Biochemist: The target is a Halobacteria protein annotated as Pyrrolo-quinoline quinone, possibly a single domain of it: MLTISGETHTLRHSIGDVLETEEIILVKLNPESGEYDSRNVLGFDPTGTKVWESEVPEKDTRHTFSGIALRDGEIIGRSWNNHWYAIDPETGALDDRGFAGK

The starting nanobody, numbered sequentially like the target, is: QLQLQESGPGLVKPSETLSLTCTVSGGPVRTRGYSLGWIRQPPGKGLEWIGHILYLGTTVYNPSLENRVTISVDTSKNQFSLKLSSVTAADTAVYYCARAKGFNVDNLPIDVRGQGTLVTVSS

Here is the predicted structure of the unmutated complex.
Amino acid sequence: MLTISGETHTLRHSIGDVLETEEIILVKLNPESGEYDSRNVLGFDPTGTKVWESEVPEKDTRHTFSGIALRDGEIIGRSWNNHWYAIDPETGALDDRGFAGK
Amino acid sequence: QLQLQESGPGLVKPSETLSLTCTVSGGPVRTRGYSLGWIRQPPGKGLEWIGHILYLGTTVYNPSLENRVTISVDTSKNQFSLKLSSVTAADTAVYYCARAKGFNVDNLPIDVRGQGTLVTVSS
Repeated sequence: MLTISGETHTLRHSIGDVLETEEIILVKLNPESGEYDSRNVLGFDPTGTKVWESEVPEKDTRHTFSGIALRDGEIIGRSWNNHWYAIDPETGALDDRGFAGK
Repeated sequence: QLQLQESGPGLVKPSETLSLTCTVSGGPVRTRGYSLGWIRQPPGKGLEWIGHILYLGTTVYNPSLENRVTISVDTSKNQFSLKLSSVTAADTAVYYCARAKGFNVDNLPIDVRGQGTLVTVSS
């Protein structure tokens, strides 16, 4: 169960990761085994309003984020499609950082 | 250097509310980039996370505990607390307060942990 600023959120999958930046709370959802969710990173503002879901990449075959982390001021996600993406905390837009990259 | 110490009753009756406080010394209770939370170890079992509260007030609670958990922070006393309602014998455990870097369900990145306090749920 996720609560932001007193608001409880019903989520379509279980919570895997939660990260905070100054303006955005990021929640990575864990789909059930064998399921895909191509928009499984959610952005919430500090008042508890969902403001974005992560962008679907142009080639979304087997795309679901398996993890997110804050690294050097950037939010980096690893996908089931074996690419790394930077995730824009303002919009959920993705910048493809390459295959099986660091 | 930051230190955490649990306090509260060691014995709680079934159906009542378990209430624990964690006192933080050597630094502020709230620090950007960190979460505050509770974990427990029932007798003969592994560690189980209860819930965490992040710097901006976001809370994440373990679904196995449903809506029985409340975690709150009191910055004026430099403390944070756990309330677990409607307890049963299954809630008997050693309870630890902890600080972590963010939250990850599979690998809690605990930075500092208290020594633990046993809470027994019994008639």

Structural biologist: The structures and the effect of every mutation are computed predictions, not measurements.

Biochemist: What does Y55A in CDR2 do?

Structural biologist: It ranks level with the parent and is not kept. Tyrosine and alanine both hydrogen-bond to target E20 through their backbone, which suggests that the ring contributes little.

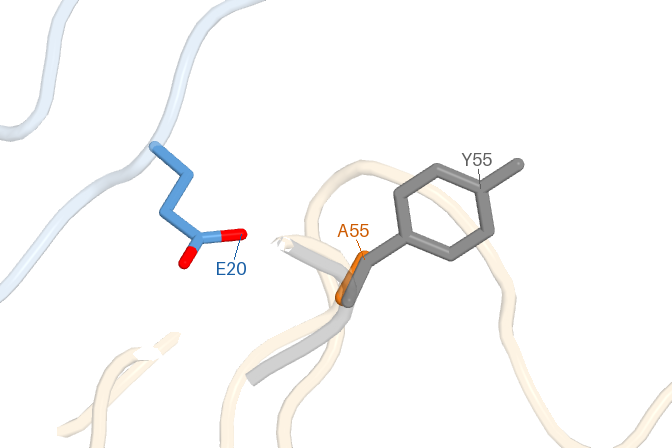
Y55A beside target E20, with the old side chain gray, the new one orange and target residues blue. Throughout, dashed lines are the polar contacts of just the one model drawn; the text goes by what most predictions agree on, which may be fewer bonds.

Biochemist: How about R32K+T58L+V60S+V105Y, spanning all three CDRs?

Structural biologist: Predicted affinity is far lower. In the parent, R32 forms a salt bridge with target E22, T58 contacts target I4 and E20, V60 rests against target I15 and V18, and V105 pairs backbones with target G16. The mutant cannot be placed reliably on the target, and this result alone singles out no mutation.

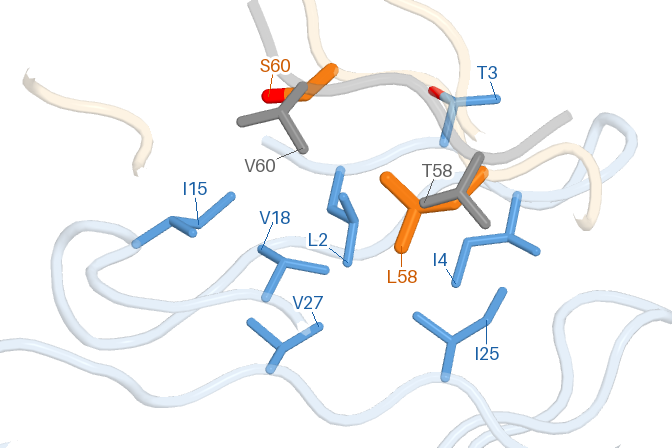
T58L and V60S with target L2, T3, I4, I15, V18, I25 and V27.

Biochemist: And R30S in CDR1?

Structural biologist: The ranking hardly moves, so the parent stays. Neither arginine nor serine makes a lasting contact with the target.

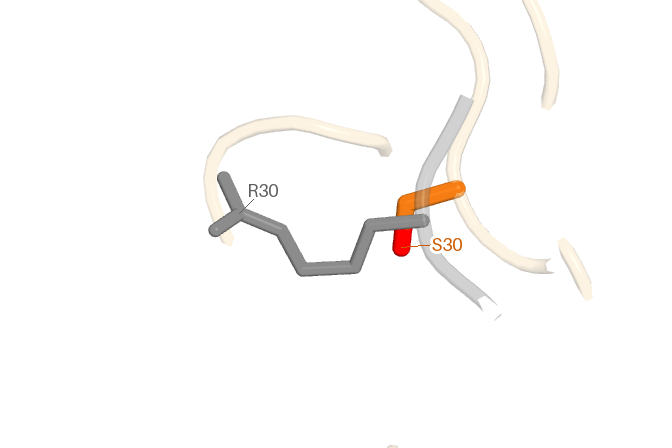
R30S, with no target residue near enough to draw.

Biochemist: What happens with T58L alone?

Structural biologist: It is expected to be a much weaker binder. Threonine lies against target I4 and hydrogen-bonds to target E20, whereas the leucine mutant has no dependable binding mode. Leucine is larger and lacks the hydroxyl, and either difference could matter. This mutation may be enough to explain the earlier combined loss.

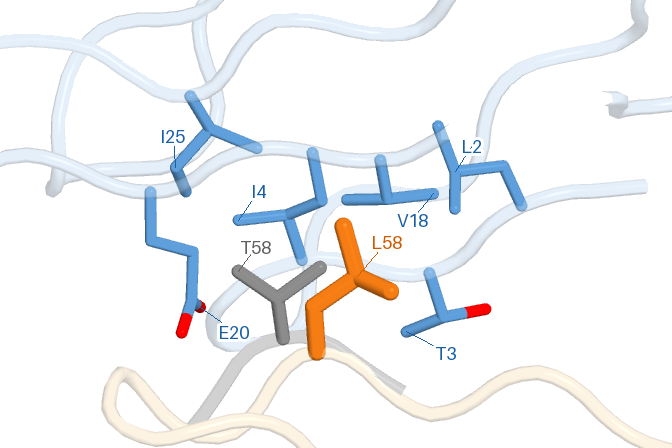
T58L among target L2, T3, I4, V18, E20 and I25.

Biochemist: What about L54K, also in CDR2?

Structural biologist: That ranks far lower. Leucine sits against target V18 and E20, and with lysine the binder's position becomes uncertain. Although lysine could in principle pair with the glutamate, burying a charge beside the valine probably costs too much.

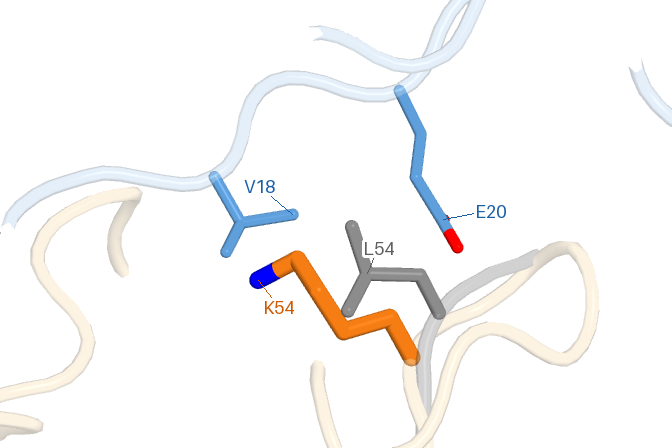
L54K next to target V18 and E20.

Biochemist: And L54F at the same position?

Structural biologist: Predicted affinity is higher, and this mutant becomes the parent. Phenylalanine meets the same target residues, V18 and E20. Its broad ring plausibly covers the valine and the glutamate's nonpolar stem more fully.

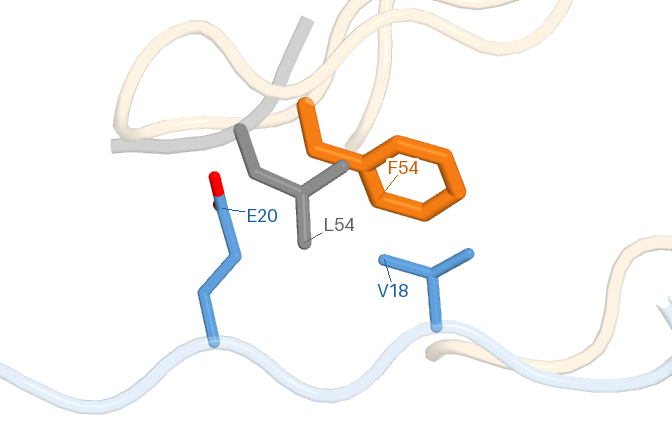
L54F next to target V18 and E20.

Biochemist: How does F54I+L56H+G57H+Y61M fare in CDR2?

Structural biologist: It ranks far below the new parent. Binder positions 54 and 61 keep their partners. H56 retains the backbone hydrogen bond to target E20 but loses leucine's packing there, while position 57 trades its bond to E20 for a backbone pairing with target S5. A looser fit around E20 may contribute, but the mutations' effects cannot be separated.

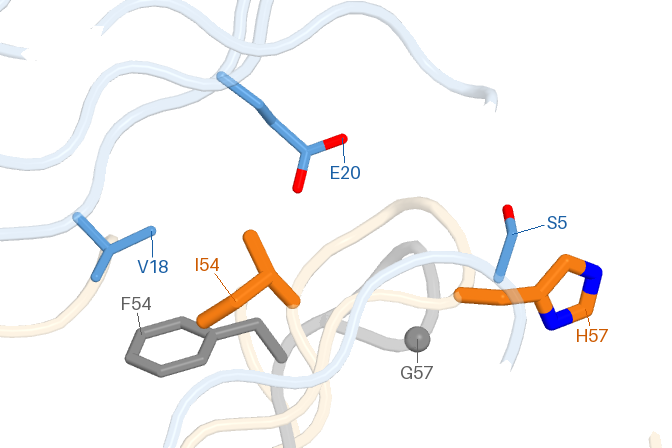
G57H and F54I with target S5, V18 and E20.

Biochemist: What does T58W do?

Structural biologist: It lowers predicted affinity. In this parent, threonine touches target I4, V18 and E20 and hydrogen-bonds to E20. Tryptophan instead lies against target L2, I4, I25 and F44, without the E20 bonds, and binder Y61 loses both its backbone bond and its packing with target M1. The new hydrophobic contacts apparently fail to repay those losses.

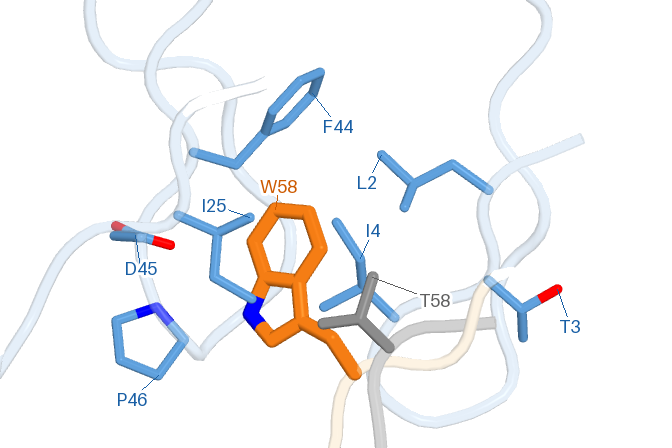
T58W among target L2, T3, I4, I25, F44, D45 and P46.

Biochemist: And V60F, two residues along?

Structural biologist: A much weaker binder is expected. Both side chains rest on target I15, so the contacts alone don't explain the drop. The ring may be too bulky for a space that suits valine.

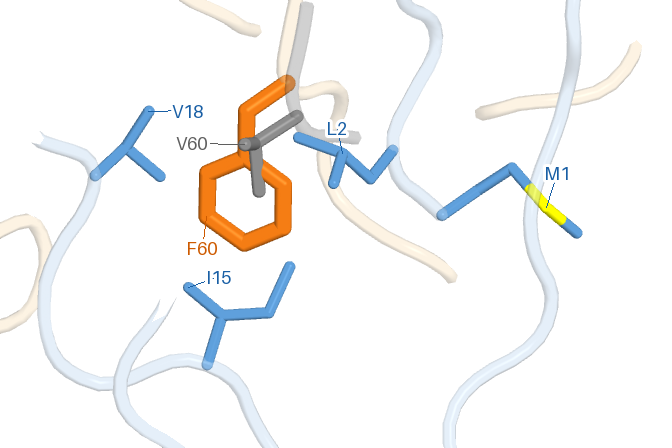
V60F with target M1, L2, I15 and V18.

Biochemist: What about L56E?

Structural biologist: Predicted affinity falls sharply. Leucine leans on target E20 while its backbone hydrogen-bonds to it, but the mutant gives no trustworthy complex. Repulsion between the two glutamates is a likely reason, along with the loss of nonpolar surface.

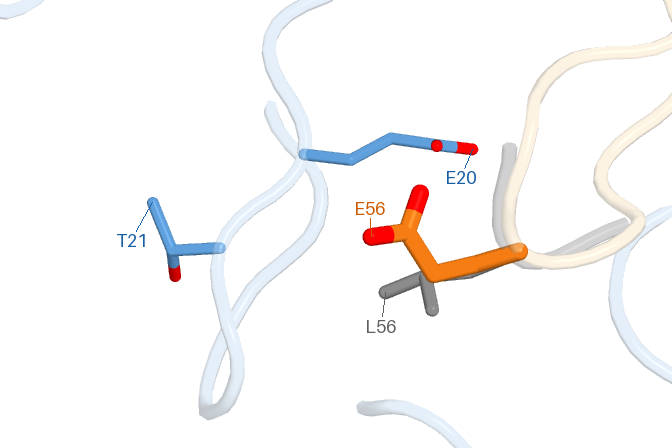
L56E beside target E20 and T21.

Biochemist: How does T59A compare?

Structural biologist: It ranks about the same and is not adopted. This CDR2 position pairs with target T3 backbone to backbone, which alanine does too. Binder F103 gains a contact with target A69, to no evident benefit.

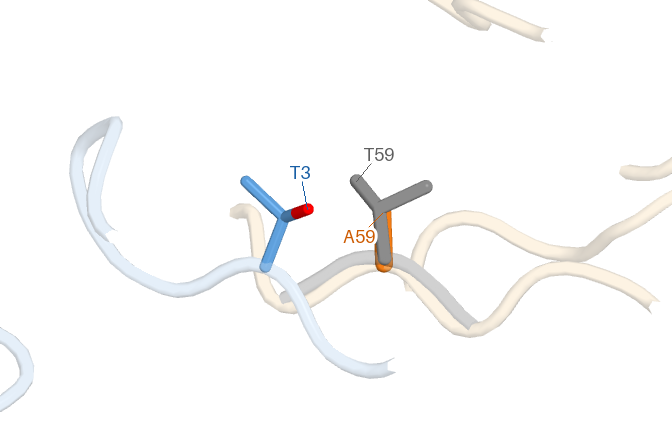
T59A beside target T3.

Biochemist: What comes of F54L+F103G+N104T+D106G, mostly in CDR3?

Structural biologist: The mutant ranks far lower. G103 keeps the backbone bond to target V18 but gives up phenylalanine's packing against target D17, L19 and I68. Binder position 106 loses its hydrogen bond to target N30, while T104 still bonds to target D17. L54 keeps its partners but undoes an earlier gain, so the CDR3 mutations cannot take all the blame.

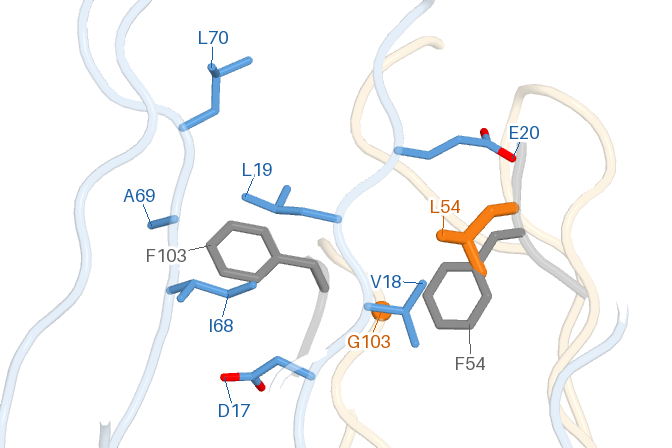
F103G and F54L with target D17, V18, L19, E20, I68, A69 and L70.

Biochemist: And D106N by itself?

Structural biologist: Predicted affinity is essentially unchanged, so the parent stands. Aspartate's hydrogen bond to target N30 gives way to one from asparagine to the backbone of target I15. Binder V105 shifts its packing from target G16 to V18, and binder N104 loses its bond to target D17. These exchanges seem to cancel.

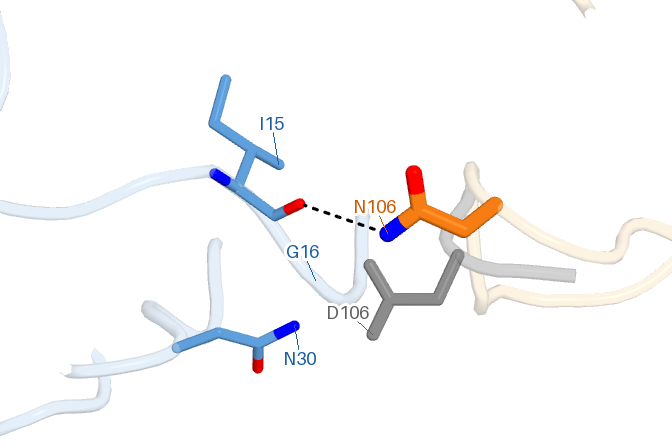
D106N with target I15, G16 and N30.

Biochemist: Back in CDR2, what does T58Q give?

Structural biologist: It ranks much lower. Threonine's contacts with target I4, V18 and E20 give way to an uncertain placement of the binder. Glutamine can form hydrogen bonds, so polarity alone seems insufficient. Since leucine and tryptophan also rank lower, the site probably prefers threonine's compact shape.

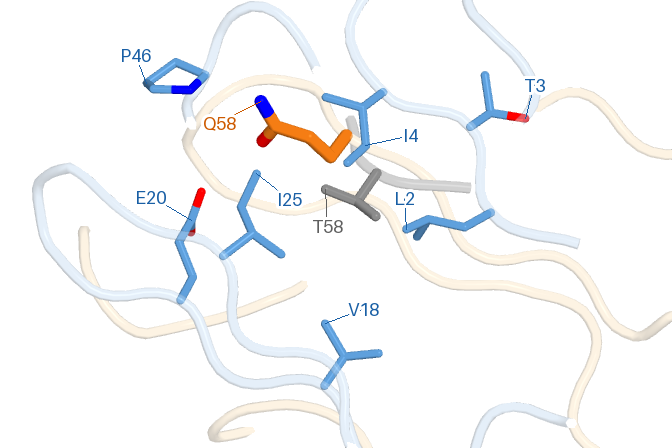
T58Q among target L2, T3, I4, V18, E20, I25 and P46.

Biochemist: What about the charge reversal K101E in CDR3?

Structural biologist: It is expected to be a stronger binder and becomes the parent. Lysine has no persistent target contact, and glutamate only grazes target L19. Elsewhere, binder R32 gains packing against target E22, while binder Y61 loses its packing against target M1. These small shifts don't clearly account for the gain.

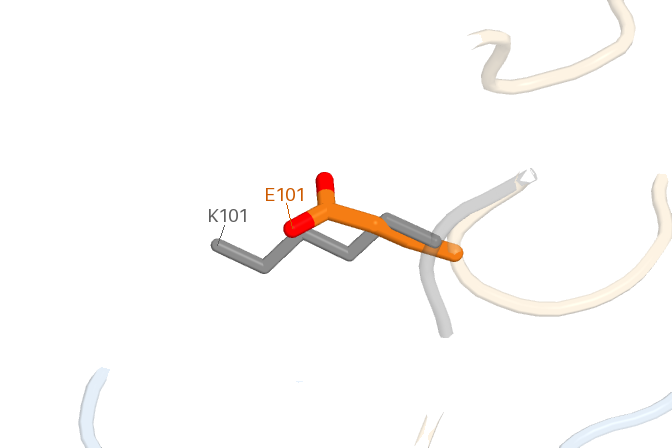
K101E, with the old binder overlaid on the new pose and no target residue near enough to draw.

Biochemist: And Y61I+F103L+D106N+P109D, across CDR2 and CDR3?

Structural biologist: This ranks higher, and all four mutations are kept. I61 preserves the backbone bond to target M1 and restores packing there. L103 keeps phenylalanine's backbone bond and packing with target V18, though not its contact with target I15. N106 just brushes target N30, where this parent's aspartate has no steady partner, and position 109 makes no lasting contact either way. Binder F54 adds a contact with target L19, and binder V60 one with target I15. A better hydrophobic fit is plausible, but no single mutation can be credited.

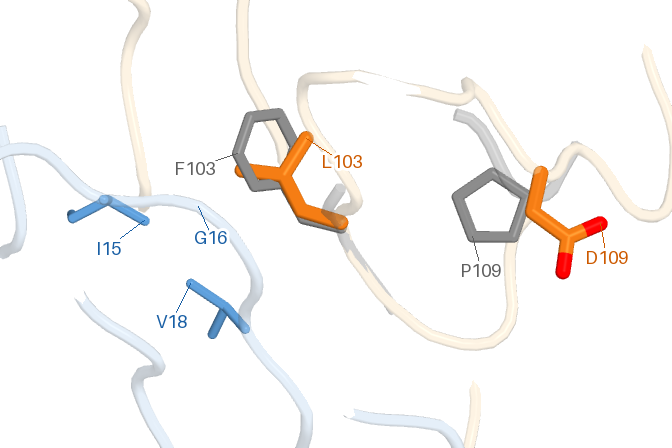
F103L and P109D with target I15, G16 and V18.

Biochemist: Which design comes out best overall?

Structural biologist: The one carrying L54F+Y61I+K101E+F103L+D106N+P109D, which ranks far higher than the start and has a confidently predicted interface: QLQLQESGPGLVKPSETLSLTCTVSGGPVRTRGYSLGWIRQPPGKGLEWIGHIFYLGTTVINPSLENRVTISVDTSKNQFSLKLSSVTAADTAVYYCARAEGLNVNNLDIDVRGQGTLVTVSS

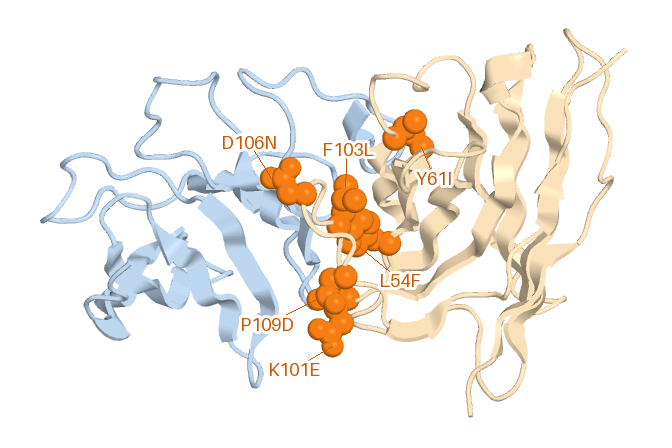
The whole final complex, with the target pale blue, the binder pale orange and side chains that differ from the start as orange spheres.

Biochemist: So what does this target want from a binder?

Structural biologist: The predictions favor backbone hydrogen bonds supported by closely fitted, mostly nonpolar side chains. Binder positions 59, 61, 103 and 105 pair with the backbones of target T3, M1, V18 and G16, respectively. The binder's backbone at 55 and 56 holds target E20, and its N104 bonds to target D17.

For the binder's side chains, they favor phenylalanine at 54 over target V18, L19 and E20, leucine at 56 against target E20, compact threonine at 58 beside target I4, and valine at 60 against target I15 and V18. Glutamate is preferred to lysine at 101 for unclear reasons, while I61 and L103 are supported only as part of a combination. Positions 30, 55 and 59 tolerate smaller residues. The predictions argue against lysine at 54, glutamate at 56, and extra bulk at 58 or 60.